The binder covers a patch of small ribosomal subunit protein uS10 where a helix lies beside beta strands, mixing hydrophobic side chains, charged ones and exposed backbone. Every structure here is predicted, and each verdict on binding is computed from the modelled interface, not measured.

Target sequence: MAFVTKLTFQSGDKAVLDRVVDDLKQFVERKGAECRGPHSDQPKQVSVPQYRTLQPGDQFSSWSYPVYTRRLEIHGADQIAREVGLKEFPDSVHLEIEVEQKKPLGHRR

Starting antibody Fv: VH: QVQLVQSGAEVKKPGASVKVSCKASGYTFTDHWMNWVRQAPRQGLEWMGMIKPKSGTTRYAQKFKDRVTMTRDTSTSTVYMELSSLRSEDTAVYYCARTMNELFDKSGFDYWGQGTLVTVSS VL: DIVMTQTPLSLSVTPGQPASISCRSSESLLSRNRLKSLYWYLHKPGQPPQLLIYLAKLIESGVPDRFSGSGSGTDFTLKISRVEAEDVGVYYCMQGLQYPYTFGGGTKVEIK

The two are predicted to dock like this:
């Protein structure tokens, strides 16, 4: 069986994000899997309101901060995907995972 | 290859305790949580709880919390499930089942023991 | 607790014909990482349960590719494209999102 694991990492902390992604890429490649990326999306600006309650005379203000996105694809056997599953990531990094399973033509058990 | 071998069948009276063992081989014992699942006659599967062999940390289903104890011995790669204050409703086949480790998946059970029949009768 | 509801309770299938089993959860099974925490097991007579499908759609090693899983949110399906005699048994879905892990009530599959 062949697996494609698509990882999407997001964080407001660019330095932590890039370290996490680079460390994972090195880990996966050291284990013999093909790792494509990282691919960067354009940073998104996210606004957060400062007040929770409106009162007479209040003004809304907000902070805007960038959210960075990095994408990896891991191509390899199920064994590598299991090893990646043992890794821990910082709380500041949001990770979304999509796994696709491909049937090799003419494969043997 | 991965193998989970459980202790043999037991017959117990109500009020007694039973301790079922599950010996693991063919993998790094401390890398995978071990679960206990039972099936009473004509019933479905029921998760009882799990143990992390590395730390001994346990999590029990609320239904069994006051009566179940799970332990492990890392030197023999064996987990134990002890169920106390047995009732006739506890008559079931008890399985150990290993949690697979797949990209933050700590929930699926990829290998199961052969099962241990525990019969509780007066 | 998340309640898992399977339908049908039993199927009687002519060999070589398809079968489909539904599993519905009382809450969404989508994890924070957007993984679908849904598992399918087959419990054959005289054997322990075996994992067929994990994360709703991934086929476990050694499981024939005539098995497939699909679904999202609260609604999941196991399909067997061509039922064989070795597929006889009781099929269970399980959610692994929240403790306690809970199983569906089972679907007994028989050959006609």
């Amino acid at each position: 069986m062949a697996f494609v694991t698509k990882l999407t990492f997001q964080s407001g902390d660019k330095a932590v994000l890039d370290r996490v992604v680079d460390d994972l890429k090195q880990f996966v490649e050291r284990k013999g899997a093909e790792c494509r990326g990282p691919h960067s999306d354009q940073p998104k600006q996210v606004s957060v309101p400062q007040y929770r309650t409106l009162q007479p005379g209040d003004q809304f203000s907000s902070w805007s901060y960038p959210v960075y996105t990095r994408r990896l694809e891991i191509h390899g056997a199920d064994q590598i995907a299991r090893e990646v599953g043992l890794k821990e990531f910082p709380d500041s990094v949001h990770l979304e995972i999509e796994v696709e399973q491909k049937k090799p033509l003419g494969h043997r058990r | 290859q991965v193998q989970l071998v459980q202790s043999g069948a037991e017959v117990k009276k109500p009020g007694a305790s039973v301790k079922v063992s599950c010996k693991a081989s063919g993998y790094t014992f401390t890398d995978h949580w071990m679960n206990w699942v039972r099936q009473a006659p004509r019933q479905g599967l029921e998760w009882m709880g799990m143990i992390k062999p590395k730390s001994g940390t346990t999590r029990y289903a609320q239904k069994f919390k006051d009566r179940v104890t799970m332990t492990r011995d890392t030197s023999t790669s064996t987990v134990y499930m002890e169920l106390s204050s047995l009732r006739s409703e506890d008559t079931a086949v008890y399985y150990c089942a290993r949690t697979m480790n797949e990209l933050f998946d700590k929930s699926g059970f990829d290998y199961w023991g052969q099962g241990t029949l525990v019969t509780v009768s007066s | 607790d998340i309640v898992m509801t399977q339908t049908p309770l039993s199927l009687s299938v002519t060999p070589g014909q398809p079968a489909s089993i539904s599993c519905r959860s009382s809450e969404s099974l989508l994890s924070r990482n957007r993984l679908k925490s849904l598992y399918w097991y087959l419990h054959k007579p005289g054997q322990p349960p075996q994992l067929l499908i994990y994360l709703a759609k991934l086929i476990e090693s050694g499981v024939p590719d005539r098995f497939s899983g699909s679904g999202s949110g609260t609604d999941f399906t196991l399909k067997i494209s061509r039922v064989e005699a070795e597929d006889v048994g009781v099929y269970y879905c399980m959610q692994g999102l929240q403790y306690p892990y809970t199983f569906g009530g089972g679907t007994k599959v028989e050959i006609k």

The prefixes H: and L: mark heavy- and light-chain residues, numbered sequentially along each chain; target residues have no prefix. Each design mutates the current lead, initially the starting Fv.

## H:Phe104

What follows from mutating H:phenylalanine 104 to asparagine in CDR-H3?

The design ranks far worse. The ring rests against Phe89, Leu95 and Ile97, whereas the variant cannot be placed reliably. A small polar amide probably cannot fill this hydrophobic patch.

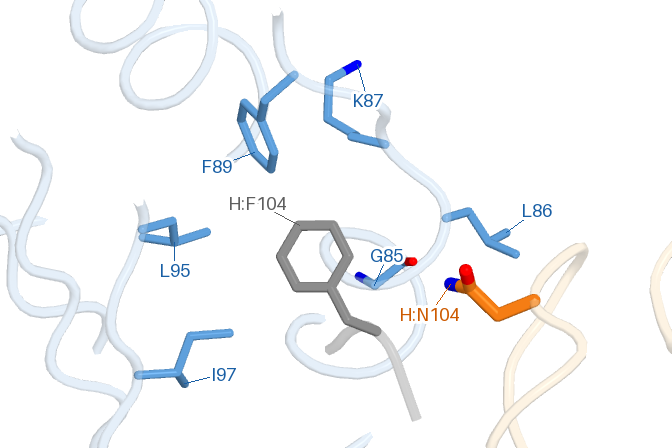
H:Phenylalanine 104 (gray) to asparagine (orange), overlaid on the earlier pose, with target Phe89, Leu95 and Ile97 in blue. The close-ups each come from a single predicted structure, whose polar contacts are dashed; the text follows the consensus of the predictions, so the two can differ.

## L:Arg32

How does L:arginine 32 to phenylalanine fare in CDR-L1?

It is a far poorer predicted binder, with no dependable pose. Arginine only grazes His94 and Leu95, so its contacts do not explain the loss.

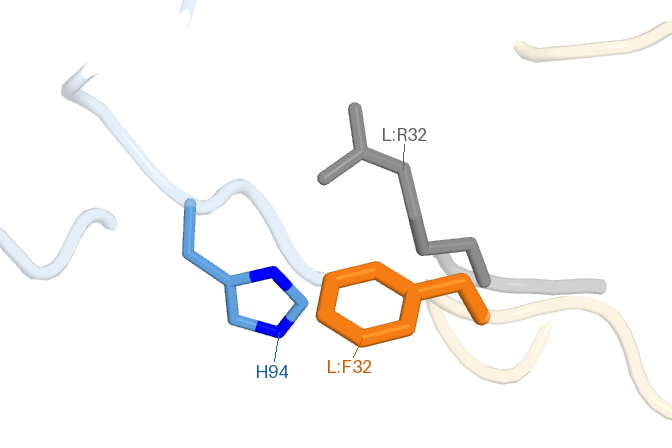
L:Arginine 32 to phenylalanine near His94, overlaid on the earlier pose.

## L:Ile59

What about L:isoleucine 59 to lysine in CDR-L2?

This ranks worse, and its placement is uncertain. Isoleucine hydrogen-bonds to Gln101 through its backbone, so the side chain may matter indirectly, by supporting the loop's shape.

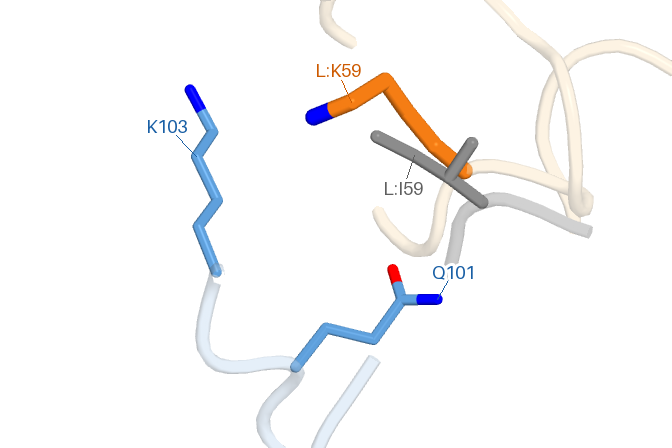
L:Isoleucine 59 to lysine, with Gln101 and Lys103.

## H:Leu103

What does H:leucine 103 to arginine do in CDR-H3?

The result ranks far worse. Leucine nestles among Thr5, Ala81, Val84 and Ile97, spanning helix and strands. Arginine yields no convincing complex, plausibly because burying a long, charged side chain there is costly.

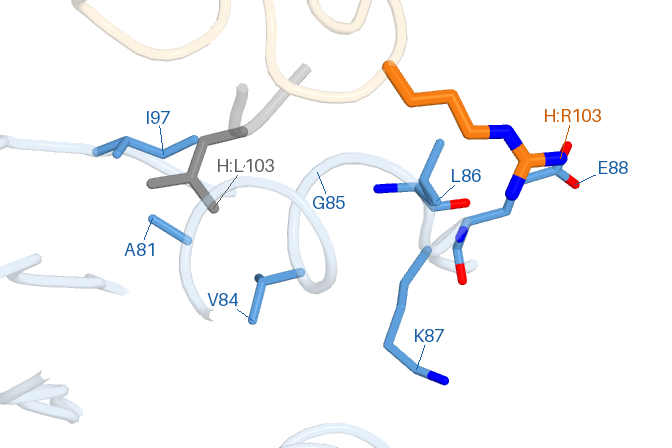
H:Leucine 103 to arginine near Ala81, Val84 and Ile97, overlaid on the earlier pose.

## H:Phe104 again

How does H:phenylalanine 104 to tryptophan compare?

It ranks about the same and is not kept. The larger ring retains Phe89, Leu95 and Ile97, adds Leu7, Val84 and Gly85, and hydrogen-bonds to the Lys87 backbone. Losses elsewhere may offset this: H:Leu103 leaves Thr5 and Val84, and H:Asp110 loses its salt bridge with Arg82.

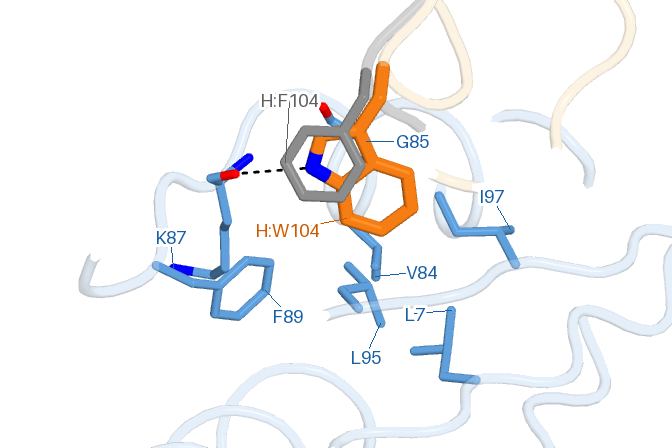
H:Phenylalanine 104 to tryptophan, with Leu7, Lys87, Phe89 and Leu95.

## L:Glu60

What comes of changing L:glutamate 60 to tyrosine in CDR-L2?

A far poorer predicted binder results. Glutamate forms a salt bridge with Arg82, while the variant has no reliable placement. Losing that charge pairing is a likely cause.

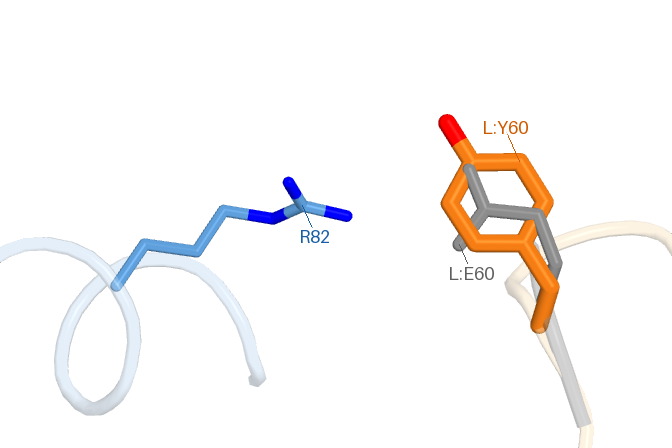
L:Glutamate 60 to tyrosine near Arg82, overlaid on the earlier pose.

## H:Glu102

Where does H:glutamate 102 to phenylalanine, in CDR-H3, rank?

It ranks far better and becomes the current lead. Glutamate pairs with Arg82 but also sits near the negative Asp78. Phenylalanine instead lies against Phe3, Ala81 and Val99, suggesting that covering this nonpolar surface is worth more than a salt bridge accompanied by repulsion.

Elsewhere, L:Leu58 reaches Phe3, H:Arg98 no longer sits near the like-charged Arg82, and H:Leu103 trades its Val84 contact for a backbone hydrogen bond with Gly85.

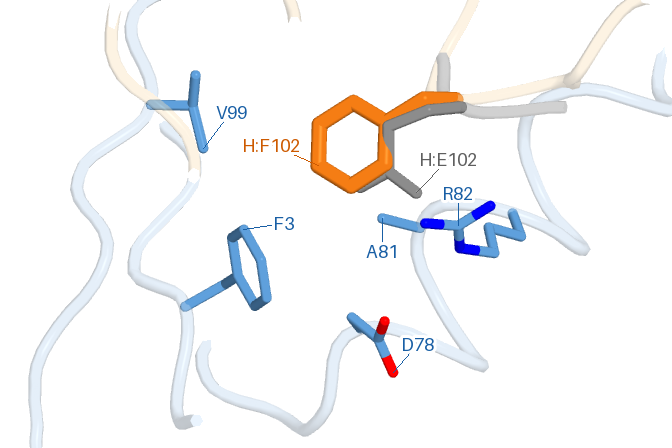
H:Glutamate 102 to phenylalanine, with Phe3, Asp78, Ala81, Arg82 and Val99.

## H:Asp105

What is the effect of H:aspartate 105 to asparagine in CDR-H3?

This is a better predicted binder, so the current lead now carries both H:Phe102 and H:Asn105. Neither aspartate nor asparagine touches the target steadily, so removing the charge may act by resettling the loop. H:Leu103 gains Val99 but loses its Gly85 bond, while H:Phe104 gains Leu24 and Lys87 and leaves Ile97.

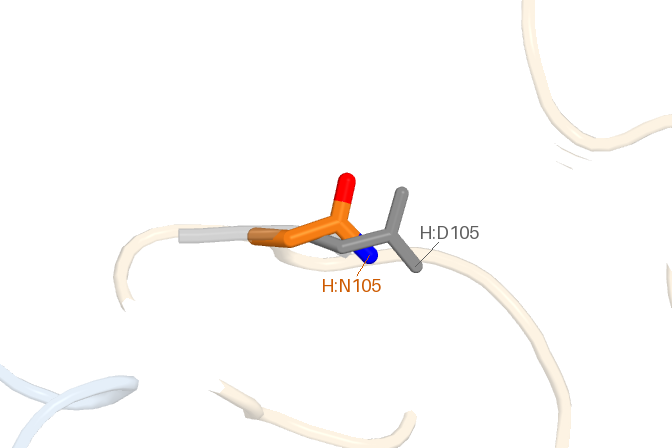
H:Aspartate 105 to asparagine, with no target residue close enough to draw.

## L:Tyr54

How does the framework mutation L:tyrosine 54 to arginine fare?

It ranks about level and is set aside. In the current lead, tyrosine only brushes Phe3, Asp78 and Arg82. Arginine forms a salt bridge with Asp78, but it and H:Arg98 both sit near Arg82, so attraction and repulsion may cancel.

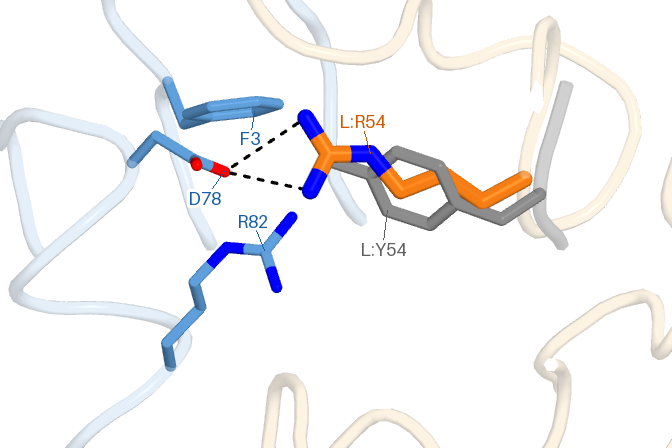
L:Tyrosine 54 to arginine, with Phe3, Asp78 and Arg82.

## L:Arg34

What happens with L:arginine 34 to glycine in CDR-L1?

The ranking hardly moves, and the current lead stays. Arginine lies against Glu96, whereas glycine merely skims Ile97, so the Glu96 contact appears dispensable.

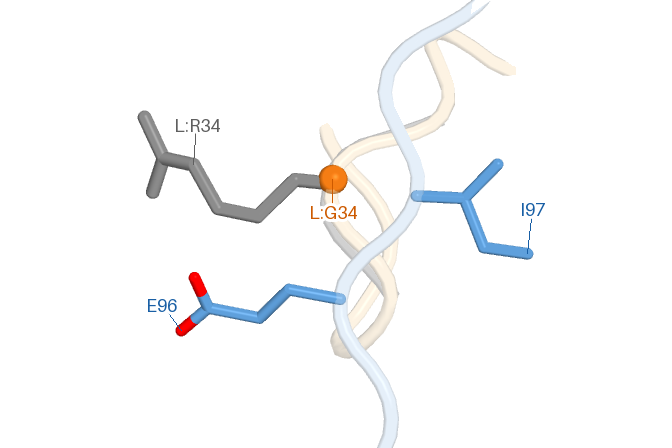
L:Arginine 34 to glycine, with Glu96 and Ile97.

## L:Asn33

And L:asparagine 33 to histidine, in the same loop?

It is a comparable predicted binder and is not adopted. Both residues touch Ile97 and hydrogen-bond to the backbones of Leu95 and Ile97. Histidine's added packing against Leu95 brings no evident benefit.

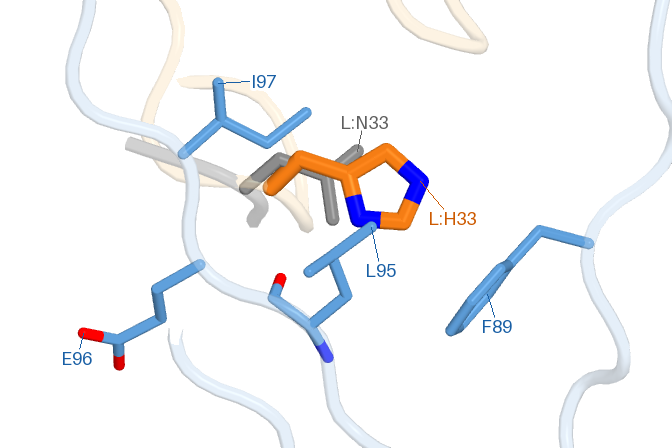
L:Asparagine 33 to histidine, with Leu95 and Ile97.

## L:Leu58

What does L:leucine 58 to glutamine do in CDR-L2?

The design ranks far worse. Glutamine keeps Val99 and Gln101 but loses Phe3. H:Phe102 also leaves Phe3, and H:Leu103 leaves Thr5 and Val99, though it regains the Gly85 bond. A polar amide seems to loosen a hydrophobic cluster shared by both chains.

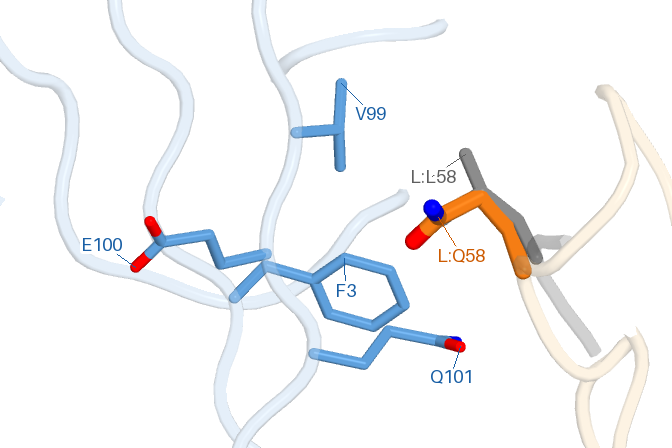
L:Leucine 58 to glutamine, with Phe3, Val99 and Gln101.

## H:Phe104 revisited

Where does H:phenylalanine 104 to histidine stand?

It is a poorer predicted binder. Histidine still meets Phe89 and Leu95 but gives up Leu24, Val84 and Lys87, and H:Leu103 loses Val99. The smaller, more polar ring probably fills the site less well than phenylalanine or tryptophan.

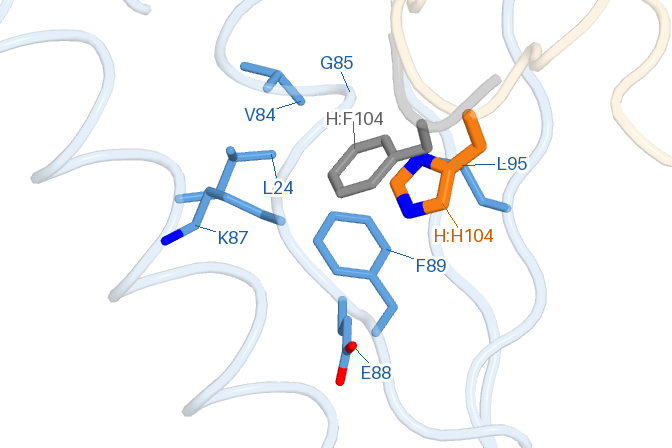
H:Phenylalanine 104 to histidine, with Leu24, Val84, Phe89 and Leu95.

## H:Lys106

What follows from H:lysine 106 to threonine in CDR-H3?

This design ranks worse. Lysine hydrogen-bonds to the Gly85 backbone near the helix's end, which the shorter threonine scarcely reaches.

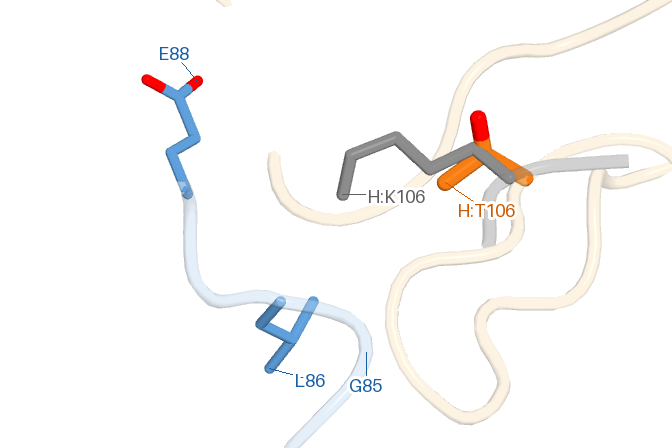
H:Lysine 106 to threonine, with Gly85, Leu86 and Glu88.

## H:Lys106 again

How about H:lysine 106 to arginine?

It ranks about the same, and lysine stays. Arginine also lacks the Gly85 bond, only grazing Gly85, Leu86 and Glu88. Length or positive charge may therefore explain threonine's result better than the missing bond does.

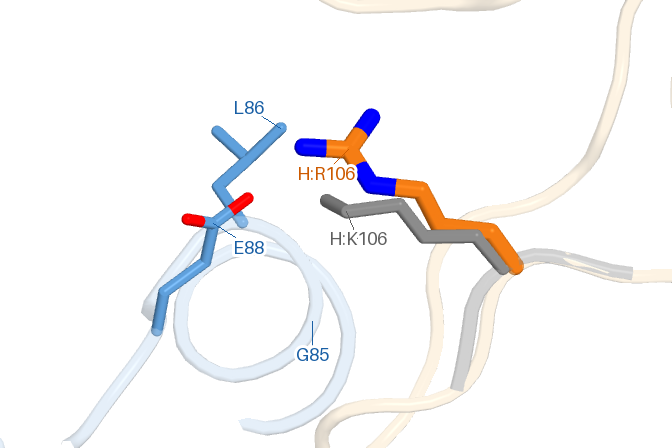
H:Lysine 106 to arginine, with Gly85, Leu86 and Glu88.

## L:Lys57

What comes of L:lysine 57 to serine in CDR-L2?

The ranking is essentially unchanged, and the current lead stands. Lysine's hydrogen bond to the Val99 backbone gives way to a faint touch on Gln101, suggesting that the bond contributes little.

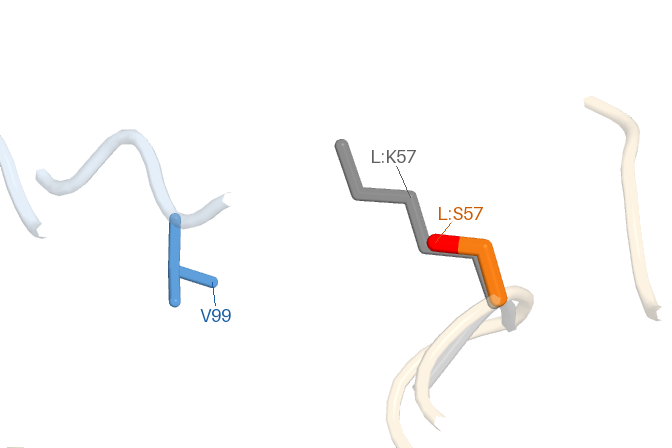
L:Lysine 57 to serine, with Val99.

## L:Tyr54 again

How does L:tyrosine 54 to leucine compare?

It is a similar predicted binder and is not kept. Tyrosine's light contacts with Phe3, Asp78 and Arg82 disappear, and L:Glu60 now lies near the like-charged Asp78, at little apparent cost.

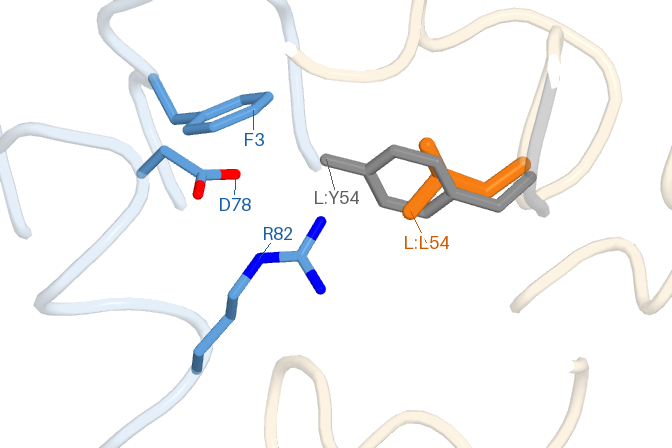
L:Tyrosine 54 to leucine, with Phe3, Asp78 and Arg82.

## What the target wants

The best design combines H:glutamate 102 to phenylalanine with H:aspartate 105 to asparagine. It is a far better predicted binder than the start, with a confidently modelled interface.

Final sequence: VH: QVQLVQSGAEVKKPGASVKVSCKASGYTFTDHWMNWVRQAPRQGLEWMGMIKPKSGTTRYAQKFKDRVTMTRDTSTSTVYMELSSLRSEDTAVYYCARTMNFLFNKSGFDYWGQGTLVTVSS VL: DIVMTQTPLSLSVTPGQPASISCRSSESLLSRNRLKSLYWYLHKPGQPPQLLIYLAKLIESGVPDRFSGSGSGTDFTLKISRVEAEDVGVYYCMQGLQYPYTFGGGTKVEIK

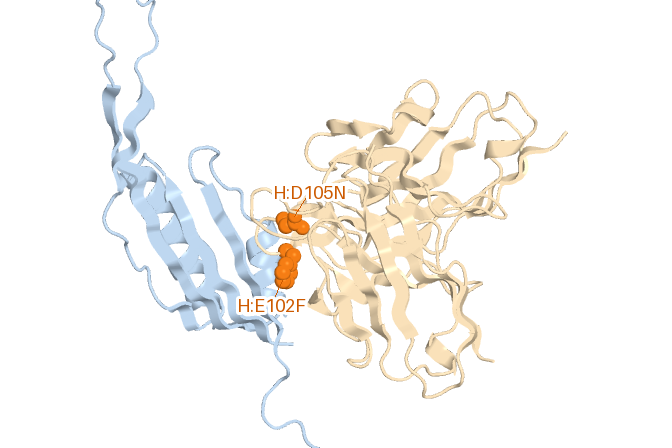
The final complex, with the target pale blue, the binder pale orange, and H:Phe102 and H:Asn105 as orange spheres.

The predictions favor a hydrophobic core: H:Phe102 against Phe3 and Ala81, H:Leu103 between helix and strands, a large aromatic at H:104 beside Phe89 and Leu95, and L:Leu58 over Phe3 and Val99. Around it, they favor an acid at L:60 facing Arg82, a long basic side chain at H:106, and neutral asparagine over aspartate at H:105.

The light chain also holds the Leu95 to Gln101 strand through hydrogen bonds, though L:33, L:34 and L:57 tolerate the mutations tried, as does L:54. The predictions argue against polar or charged side chains in the core, and against assuming that residues with little side-chain contact, such as L:Arg32 and L:Ile59, are free to change.